# Nanobody variants against ThiS

The target is the bacterial thiamine biosynthesis protein ThiS.

Target sequence: MPSVHLTRHLYTFFPHLEGQTIVVEASTAGEVVAALERLAPGIGFYICDERGRLRTHVNIFVGKQMIRDRKGLTDAVAADDEVHILQALSGG

Starting nanobody, numbered sequentially along the chain: QLQLVESGGGLVQAGGSMRLSCAASGSSSLEVMGWHRQAPGKQRELVAAILPESTMYDDSVKGRFTISRDNTKNTVYLQMNSLKVEDTAVYYCARLRAEGKISYYWGQGTQVTVSS

Predicted starting complex, target first:
């Protein structure tokens, strides 16, 4: 199961995730976010926009590679992958 | 099936107050609900959300808007104080859906118009 790493800003709103190894059952970037929503209800508002697409200020990396499909979130995620969800500071 | 119905919008003068309501039917859970707004010519944006252990607000409304819920009425509220012309928008109630990816259930929206 892939591991998930979040930016510090999200822990302000979901403190139960801080200091935890987050492991989810998922095979795509979209499924990672959906699994996170089940673990931390409401986190999807921070990650996805009104159409379910990745928000402009949010990036998802599978390992070192930024995902390519920000709209459908179809990028593959393997069981040994590390997924990083990063949120840029405001201003952009 | 989940249905969300917004109400409480209308015309208000700048500096005024208004309370929006979002009645939910077909689902009993109000633990995670959001309010979004869409101003003319702009994309829909999150304004406030109520989560199990917290609330969240866009910076432009902090200190002026308050989200709350009443589980006995299956209703979520947005109290809007110190309204500005820039708050003029259609306000939508939303719930997240997490099946394979994130998507939203939306209400029909309620118009808020703030006049100077």
């Amino acid at each position: 199961m892939p591991s998930v790493h979040l930016t510090r800003h999200l822990y302000t709103f979901f403190p139960h995730l801080e200091g935890q190894t987050i492991v989810v059952e998922a095979s795509t970037a979209g499924e990672v976010v959906a699994a996170l929503e089940r673990l931390a209800p409401g986190i999807g508002f921070y990650i996805c926009d009104e159409r379910g697409r990745l928000r402009t200020h949010v990036n998802i990396f599978v390992g070192k590679q930024m995902i390519r499909d920000r709209k459908g979130l179809t990028d593959a995620v393997a069981a040994d992958d590390e997924v990083h969800i990063l949120q840029a500071l405001s201003g952009g | 099936q989940l249905q969300l119905v917004e109400s409480g919008g209308g015309l208000v003068q700048a500096g005024g107050s208004m309370r929006l309501s979002c009645a939910a039917s077909g689902s009993s859970s109000l633990e995670v609900m959001g309010w979004h707004r869409q101003a003319p010519g702009k994309q829909r944006e999150l304004v406030a959300a109520i989560l199990p252990e917290s609330t969240m607000y866009d910076d432009s409304v902090k200190g002026r808007f308050t989200i709350s819920r009443d589980n006995t009425k299956n209703t979520v509220y947005l109290q809007m104080n110190s309204l500005k012309v820039e708050d003029t928008a259609v306000y939508y109630c939303a719930r997240l859906r997490a099946e394979g990816k994130i998507s939203y259930y939306w209400g029909q929206g309620t118009q808020v118009t703030v006049s100077s």

All structures and binding outcomes here are computed, not measured.

## CDR3 and the surface around target Phe45

What does L96Y do in the binder's CDR3?

It is predicted to be severely damaging, so the starting design remains the incumbent, the best design so far. Binder Leu96 rests against target Glu37, Gly42, Gly44 and Phe45, whereas the tyrosine variant cannot be placed reliably on the target. Glycines let a side chain come close to the target backbone, probably leaving too little room for a rigid ring.

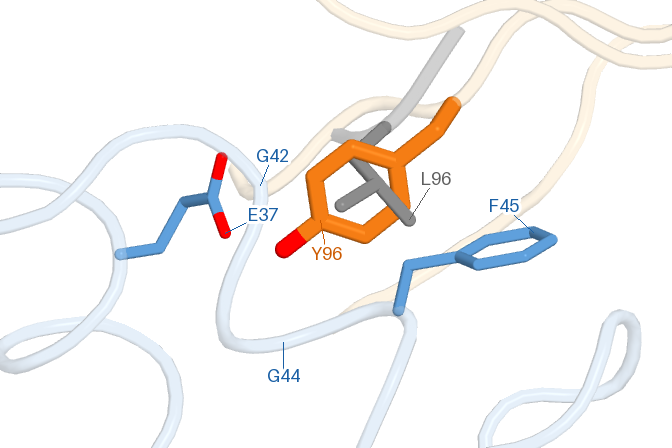
L96Y beside target Glu37, Gly42, Gly44 and Phe45, with the old side chain gray, the new one orange and target residues blue. Here and below, any dashes link polar atoms that lie close in one sampled model; some don't hold up in repeat predictions, and the text doesn't count them.

How does Y104F, further along CDR3, fare?

This edit is predicted to be advantageous and is carried forward. Binder Tyr104 lies against target Phe45, Asp49 and Glu50 and hydrogen-bonds to the backbone of Cys48 and Asp49. Phe104 keeps the packing without those bonds, suggesting that the ring matters more than the hydroxyl. Elsewhere, binder Ser54 gains a hydrogen bond to the target's Phe13 backbone, and binder Met56 reaches target Phe14.

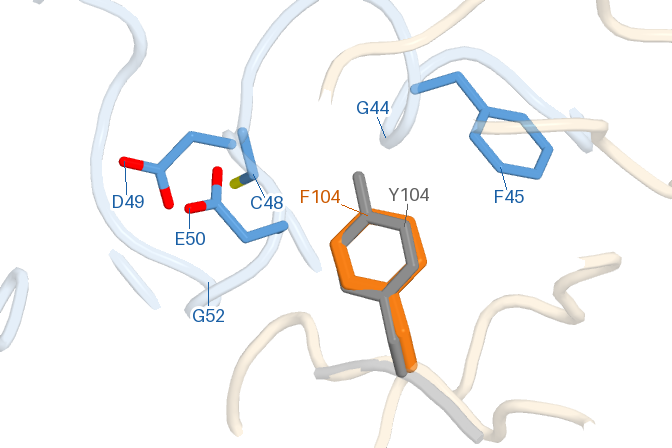
Y104F with target Phe45, Cys48, Asp49 and Glu50.

## CDR1 beside target Pro41 and Phe45

What happens with G34Y in CDR1?

The predicted effect is severely damaging. Binder Gly34 only grazes target Phe45, and with tyrosine there the variant has no dependable bound arrangement. Having no side chain, glycine may leave space that the target's ring needs.

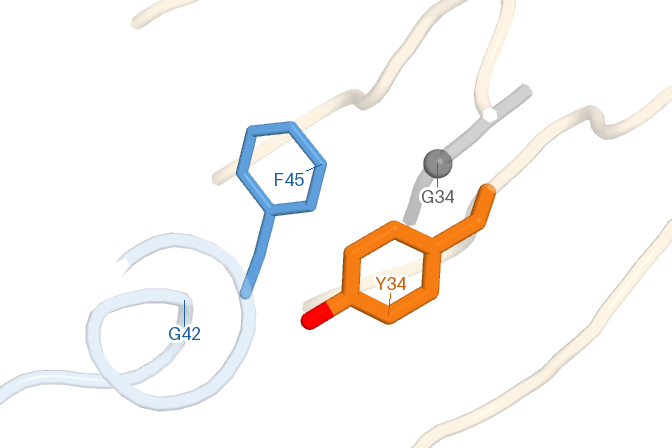
G34Y with target Gly42 and Phe45.

What comes of V32T, in the same loop?

V32T is predicted to be highly damaging. Binder Val32 sits against target Pro41 and Phe45, while Thr32 merely skims these and target Glu37 and Gly42. The bond from binder Ser54 to the target's Phe13 backbone also goes. Threonine has nearly valine's shape, so the likely cost is a hydroxyl in a nonpolar setting.

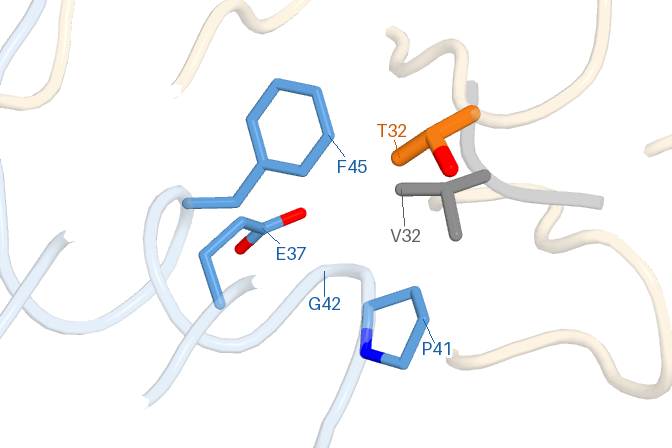
V32T with target Glu37, Pro41, Gly42 and Phe45.

And V32A at that position?

Alanine is predicted to be advantageous, and this variant becomes the incumbent. Binder Ala32 keeps valine's contact with target Pro41 but gives up Phe45. Binder Glu53 gains a hydrogen bond to target His16, while binder Ile102 leaves target Gly44. A smaller side chain that stays nonpolar may let the neighboring loops settle more comfortably.

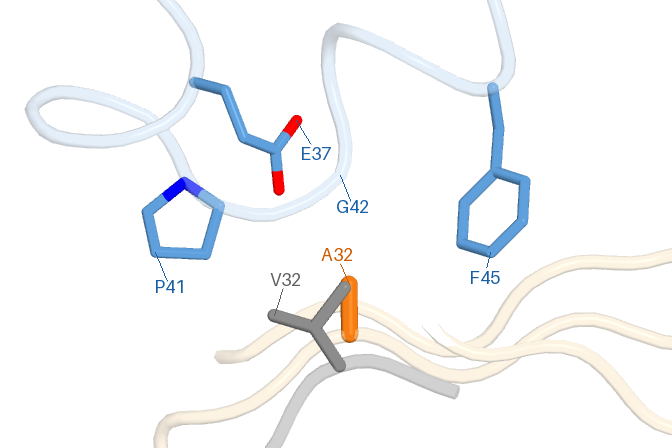
V32A with target Glu37, Pro41, Gly42 and Phe45.

How does G34A compare with the incumbent?

It is predicted to be damaging, so glycine stays. Binder Ala34 meets target Phe45 more fully than Gly34 does, and binder Glu31 picks up target Pro41. However, binder Ala49 loses target Phe45, and binder Met56 loses target Phe14. Even a methyl group seems to disturb how the target's ring is seated.

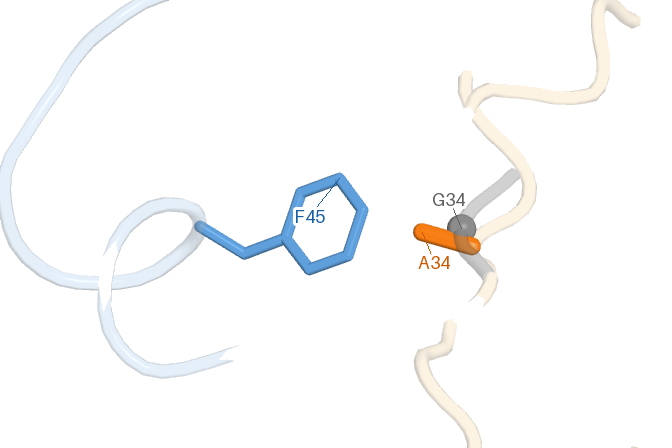
G34A with target Phe45.

## CDR2 and CDR3 along the target helices

What is the effect of E53R in CDR2?

The charge reversal is predicted to be damaging. Binder Glu53 touches target Pro15 and hydrogen-bonds to His16, whereas Arg53 only leans on His16. A carboxylate can accept a hydrogen bond from histidine, which probably suits this site better than arginine's donor groups.

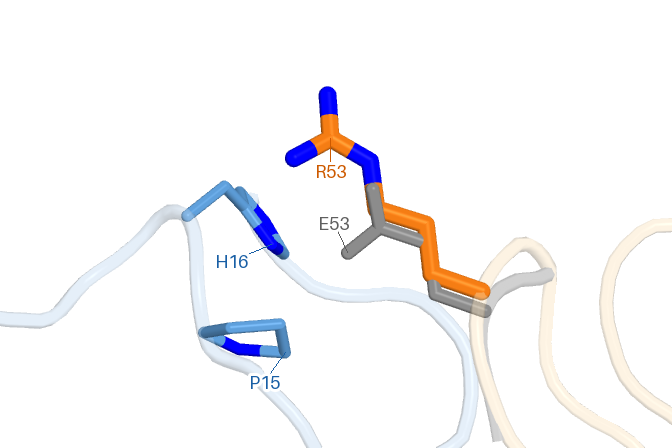
E53R with target Pro15 and His16.

Where does R95F in CDR3 leave the design?

The edit is predicted to be tolerated, with essentially no change, and the incumbent keeps Arg95. Either side chain makes only glancing contact with target Phe45, which may explain the indifference. New contacts of binder Glu31 with target Pro41 and binder Phe104 with target Gly52 bring no evident benefit.

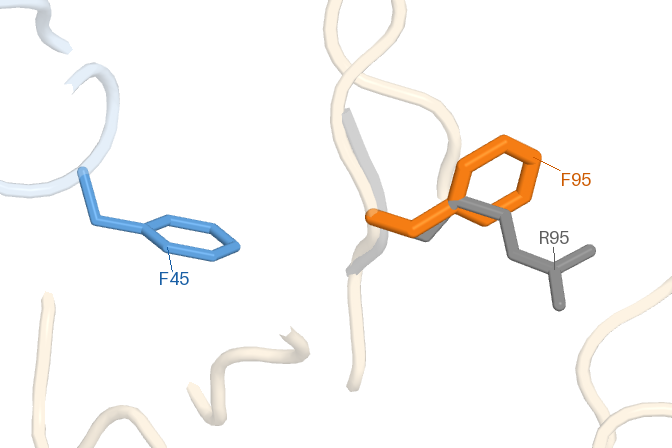
R95F with target Phe45.

What follows from I102N, also in CDR3?

A severely damaging effect is predicted. Binder Ile102 nestles against target Val33, Glu37 and Cys48, but the asparagine variant yields no trustworthy model of the complex. Valine, cysteine and the carbon stem of glutamate offer a largely nonpolar patch, where an amide would probably shed water for little return.

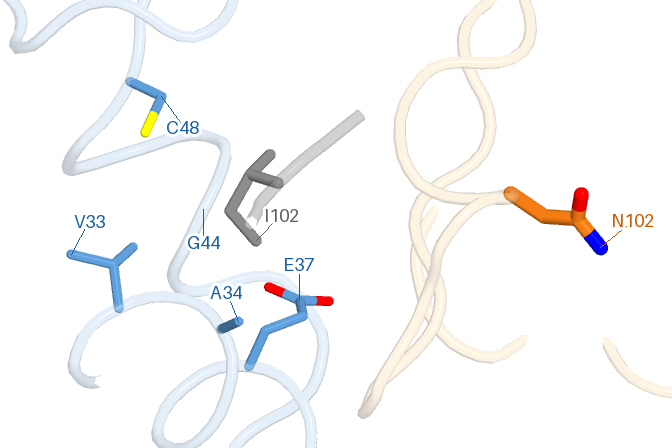
I102N laid onto the earlier design's pose, with target Val33, Ala34, Glu37, Gly44 and Cys48.

How does the design respond to S54K in CDR2?

S54K is predicted to be highly damaging. Binder Ser54 contacts target Phe13 and hydrogen-bonds to its backbone, while Lys54 only brushes target Thr12 and Phe13. Binder Leu51 also loses target Gly42, and binder Glu53 its bond to target His16, although binder Phe104 gains target Gly52. Lysine is probably too long to replace serine's close-range bond without shifting the loop.

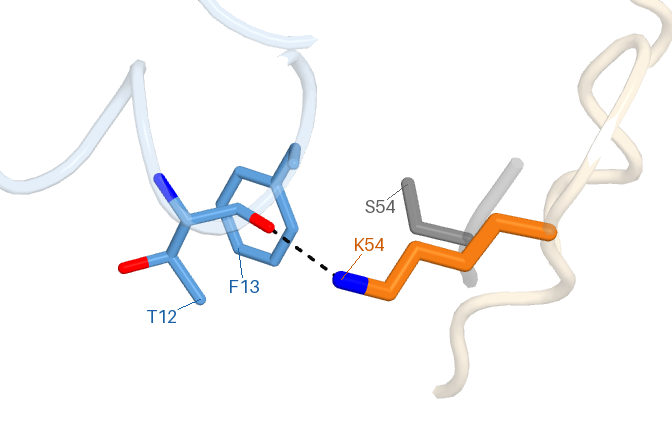
S54K with target Thr12 and Phe13.

What about A98R in CDR3?

Arginine here is predicted to be damaging. Binder Ala98 fits against target Ala34 and Glu37, and its backbone hydrogen-bonds to target Arg38. Arg98 retains the bond but loses the packing, even as binder Glu31 gains target Pro41 and binder Ile102 gains target Ala34. A methyl group may suit this helix face better than a long, positive side chain near target Arg38.

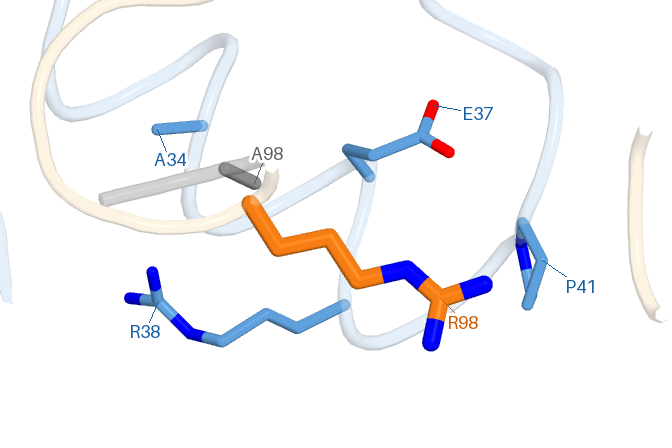
A98R with target Ala34, Glu37, Arg38 and Pro41.

## The binder residues surrounding target Phe45

How does F104L in CDR3 turn out?

It is predicted to be damaging, and the incumbent retains phenylalanine. Binder Phe104 spans target Phe45, Asp49 and Glu50, while Leu104 misses Asp49. Both side chains are hydrophobic, so the broad, flat ring probably matters for covering this stretch of target loop.

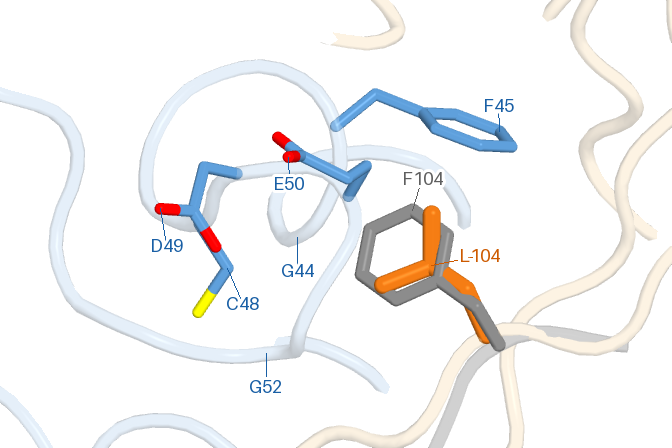
F104L with target Phe45, Asp49 and Glu50.

What does A49M do at the start of CDR2?

This edit is predicted to be severely damaging. Binder Ala49 touches target Phe45, and Met49 extends to target Gly42 and Tyr46 as well. Yet binder Pro52 loses target Pro41, and binder Glu53 and Ser54 lose their hydrogen bonds to target His16 and the Phe13 backbone, respectively. The added bulk appears to push the rest of CDR2 out of place.

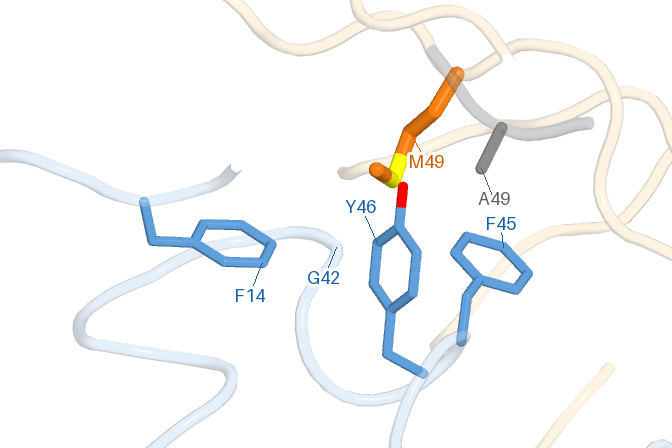
A49M with target Phe14, Gly42, Phe45 and Tyr46.

What is the outcome of L96V in CDR3?

Valine is predicted to be advantageous, and the edit joins Y104F and V32A in the incumbent. Binder Val96 meets target Glu37, Gly44 and Phe45, just as Leu96 does. Binder Ile102 regains target Gly44, while binder Phe104 loses target Asp49. The shorter side chain may let CDR3 sit closer, though the contacts alone do not explain the gain.

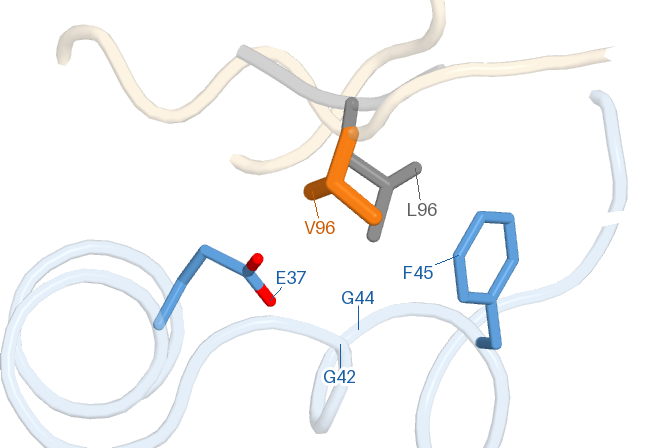
L96V with target Glu37, Gly42, Gly44 and Phe45.

How does G34F in CDR1 fare on this incumbent?

The prediction is that it is highly damaging. Where binder Gly34 scarcely meets target Phe45, Phe34 presses on it and on target Gly42. Meanwhile binder Arg44, Ala49 and Ser54 lose their packing against target Glu50, Phe45 and Phe13, respectively. Taken with alanine and tyrosine, this suggests that a side chain here crowds the interface, and a ring especially so.

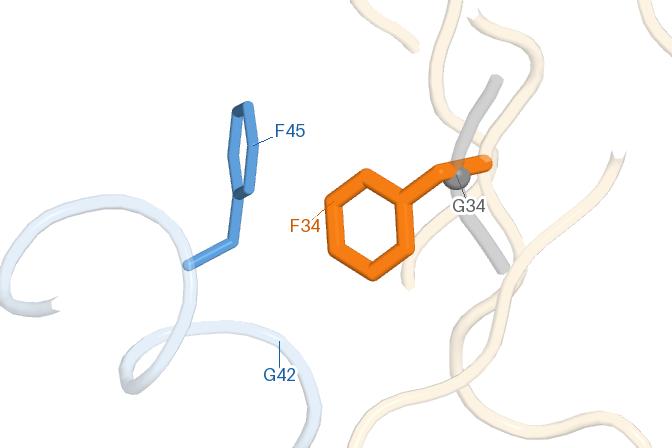
G34F with target Gly42 and Phe45.

## CDR2 at the aromatic patch and CDR3 at target Glu31 and Glu37

What happens with M56I in CDR2?

M56I is predicted to be damaging. Binder Met56 lies across target Phe13, Phe14 and Tyr46. Ile56 keeps Phe13 and Tyr46 but loses Phe14, and a new contact between binder Phe104 and target Gly44 does not make up for the change. Methionine's longer, flexible chain probably reaches among the rings better than branched isoleucine.

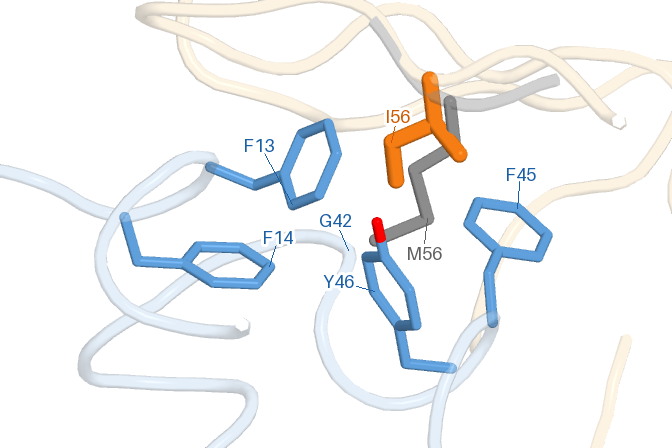
M56I with target Phe13, Phe14 and Tyr46.

What does G100Y bring to CDR3?

Tyrosine is predicted to be tolerated, leaving the variant about level with the incumbent, which keeps glycine. Binder Gly100 and Tyr100 form the same main-chain hydrogen bond with the backbone of target Glu31. That bond needs no particular side chain, which probably explains why the ring makes so little difference.

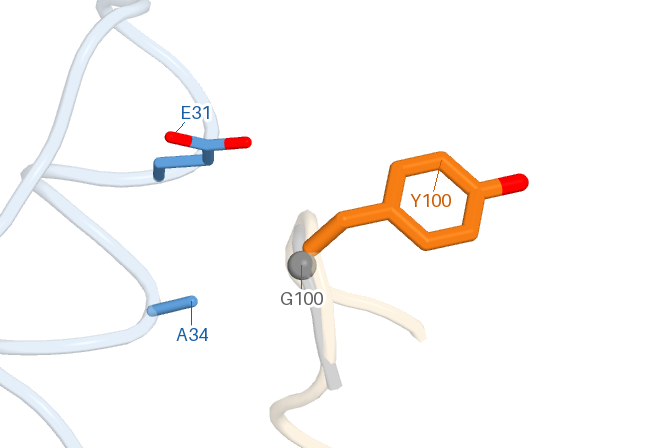
G100Y with target Glu31 and Ala34.

How does V96H in CDR3 compare?

Histidine is predicted to be severely damaging. Binder His96 keeps valine's contacts with target Glu37, Gly44 and Phe45, adds Gly42, and hydrogen-bonds to Glu37 and the Phe45 backbone. Binder Phe104 also regains target Asp49. In CDR2, however, binder Glu53, Ser54 and Met56 lose their packing against target Pro15, Phe13 and Phe14, respectively. As with tyrosine, a ring here may distort the wider fit, outweighing any local bonds.

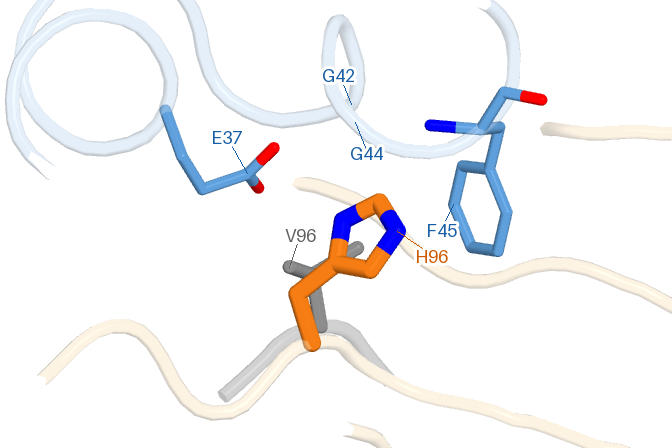
V96H with target Glu37, Gly42, Gly44 and Phe45.

## The whole interface

The best design overall carries V32A/L96V/Y104F. It is predicted to be far better than the starting nanobody, and its interface is modelled with confidence.

Its sequence: QLQLVESGGGLVQAGGSMRLSCAASGSSSLEAMGWHRQAPGKQRELVAAILPESTMYDDSVKGRFTISRDNTKNTVYLQMNSLKVEDTAVYYCARVRAEGKISFYWGQGTQVTVSS

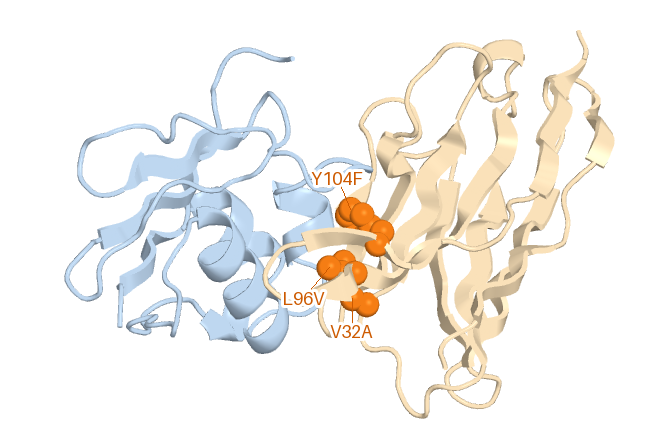
The final complex, with the target pale blue, the binder pale orange and the V32A/L96V/Y104F side chains as orange spheres.

What does ThiS want from a binder?

The predictions favor a close, mostly nonpolar seat for target Phe45, lined by binder His36, Leu46, Ala49, Ala94, Val96 and Phe104. Among the residues tried, they prefer glycine at binder position 34, alanine at 49, compact valine at 96 and a phenyl ring at 104. Nearby, small, nonpolar Ala32 on the binder suits target Pro41.

In CDR2, they favor flexible Met56 against target Phe13, Phe14 and Tyr46, short Ser54 bonded to the target's Phe13 backbone, and acidic Glu53 bonded to target His16. In CDR3, they favor small Ala98 and hydrophobic Ile102 along the target helix bearing Ala34 and Glu37. Binder positions 95 and 100 each accept an aromatic residue without benefit. Framework Arg44 and Trp106 contact target Glu50, but no variant tests them.

The predictions argue against added bulk at binder positions 34, 49 and 96, polar groups at 32 and 102, and long, positive side chains at 53, 54 and 98. They favor side chains that keep the whole interface seated over those that add local contacts at its expense.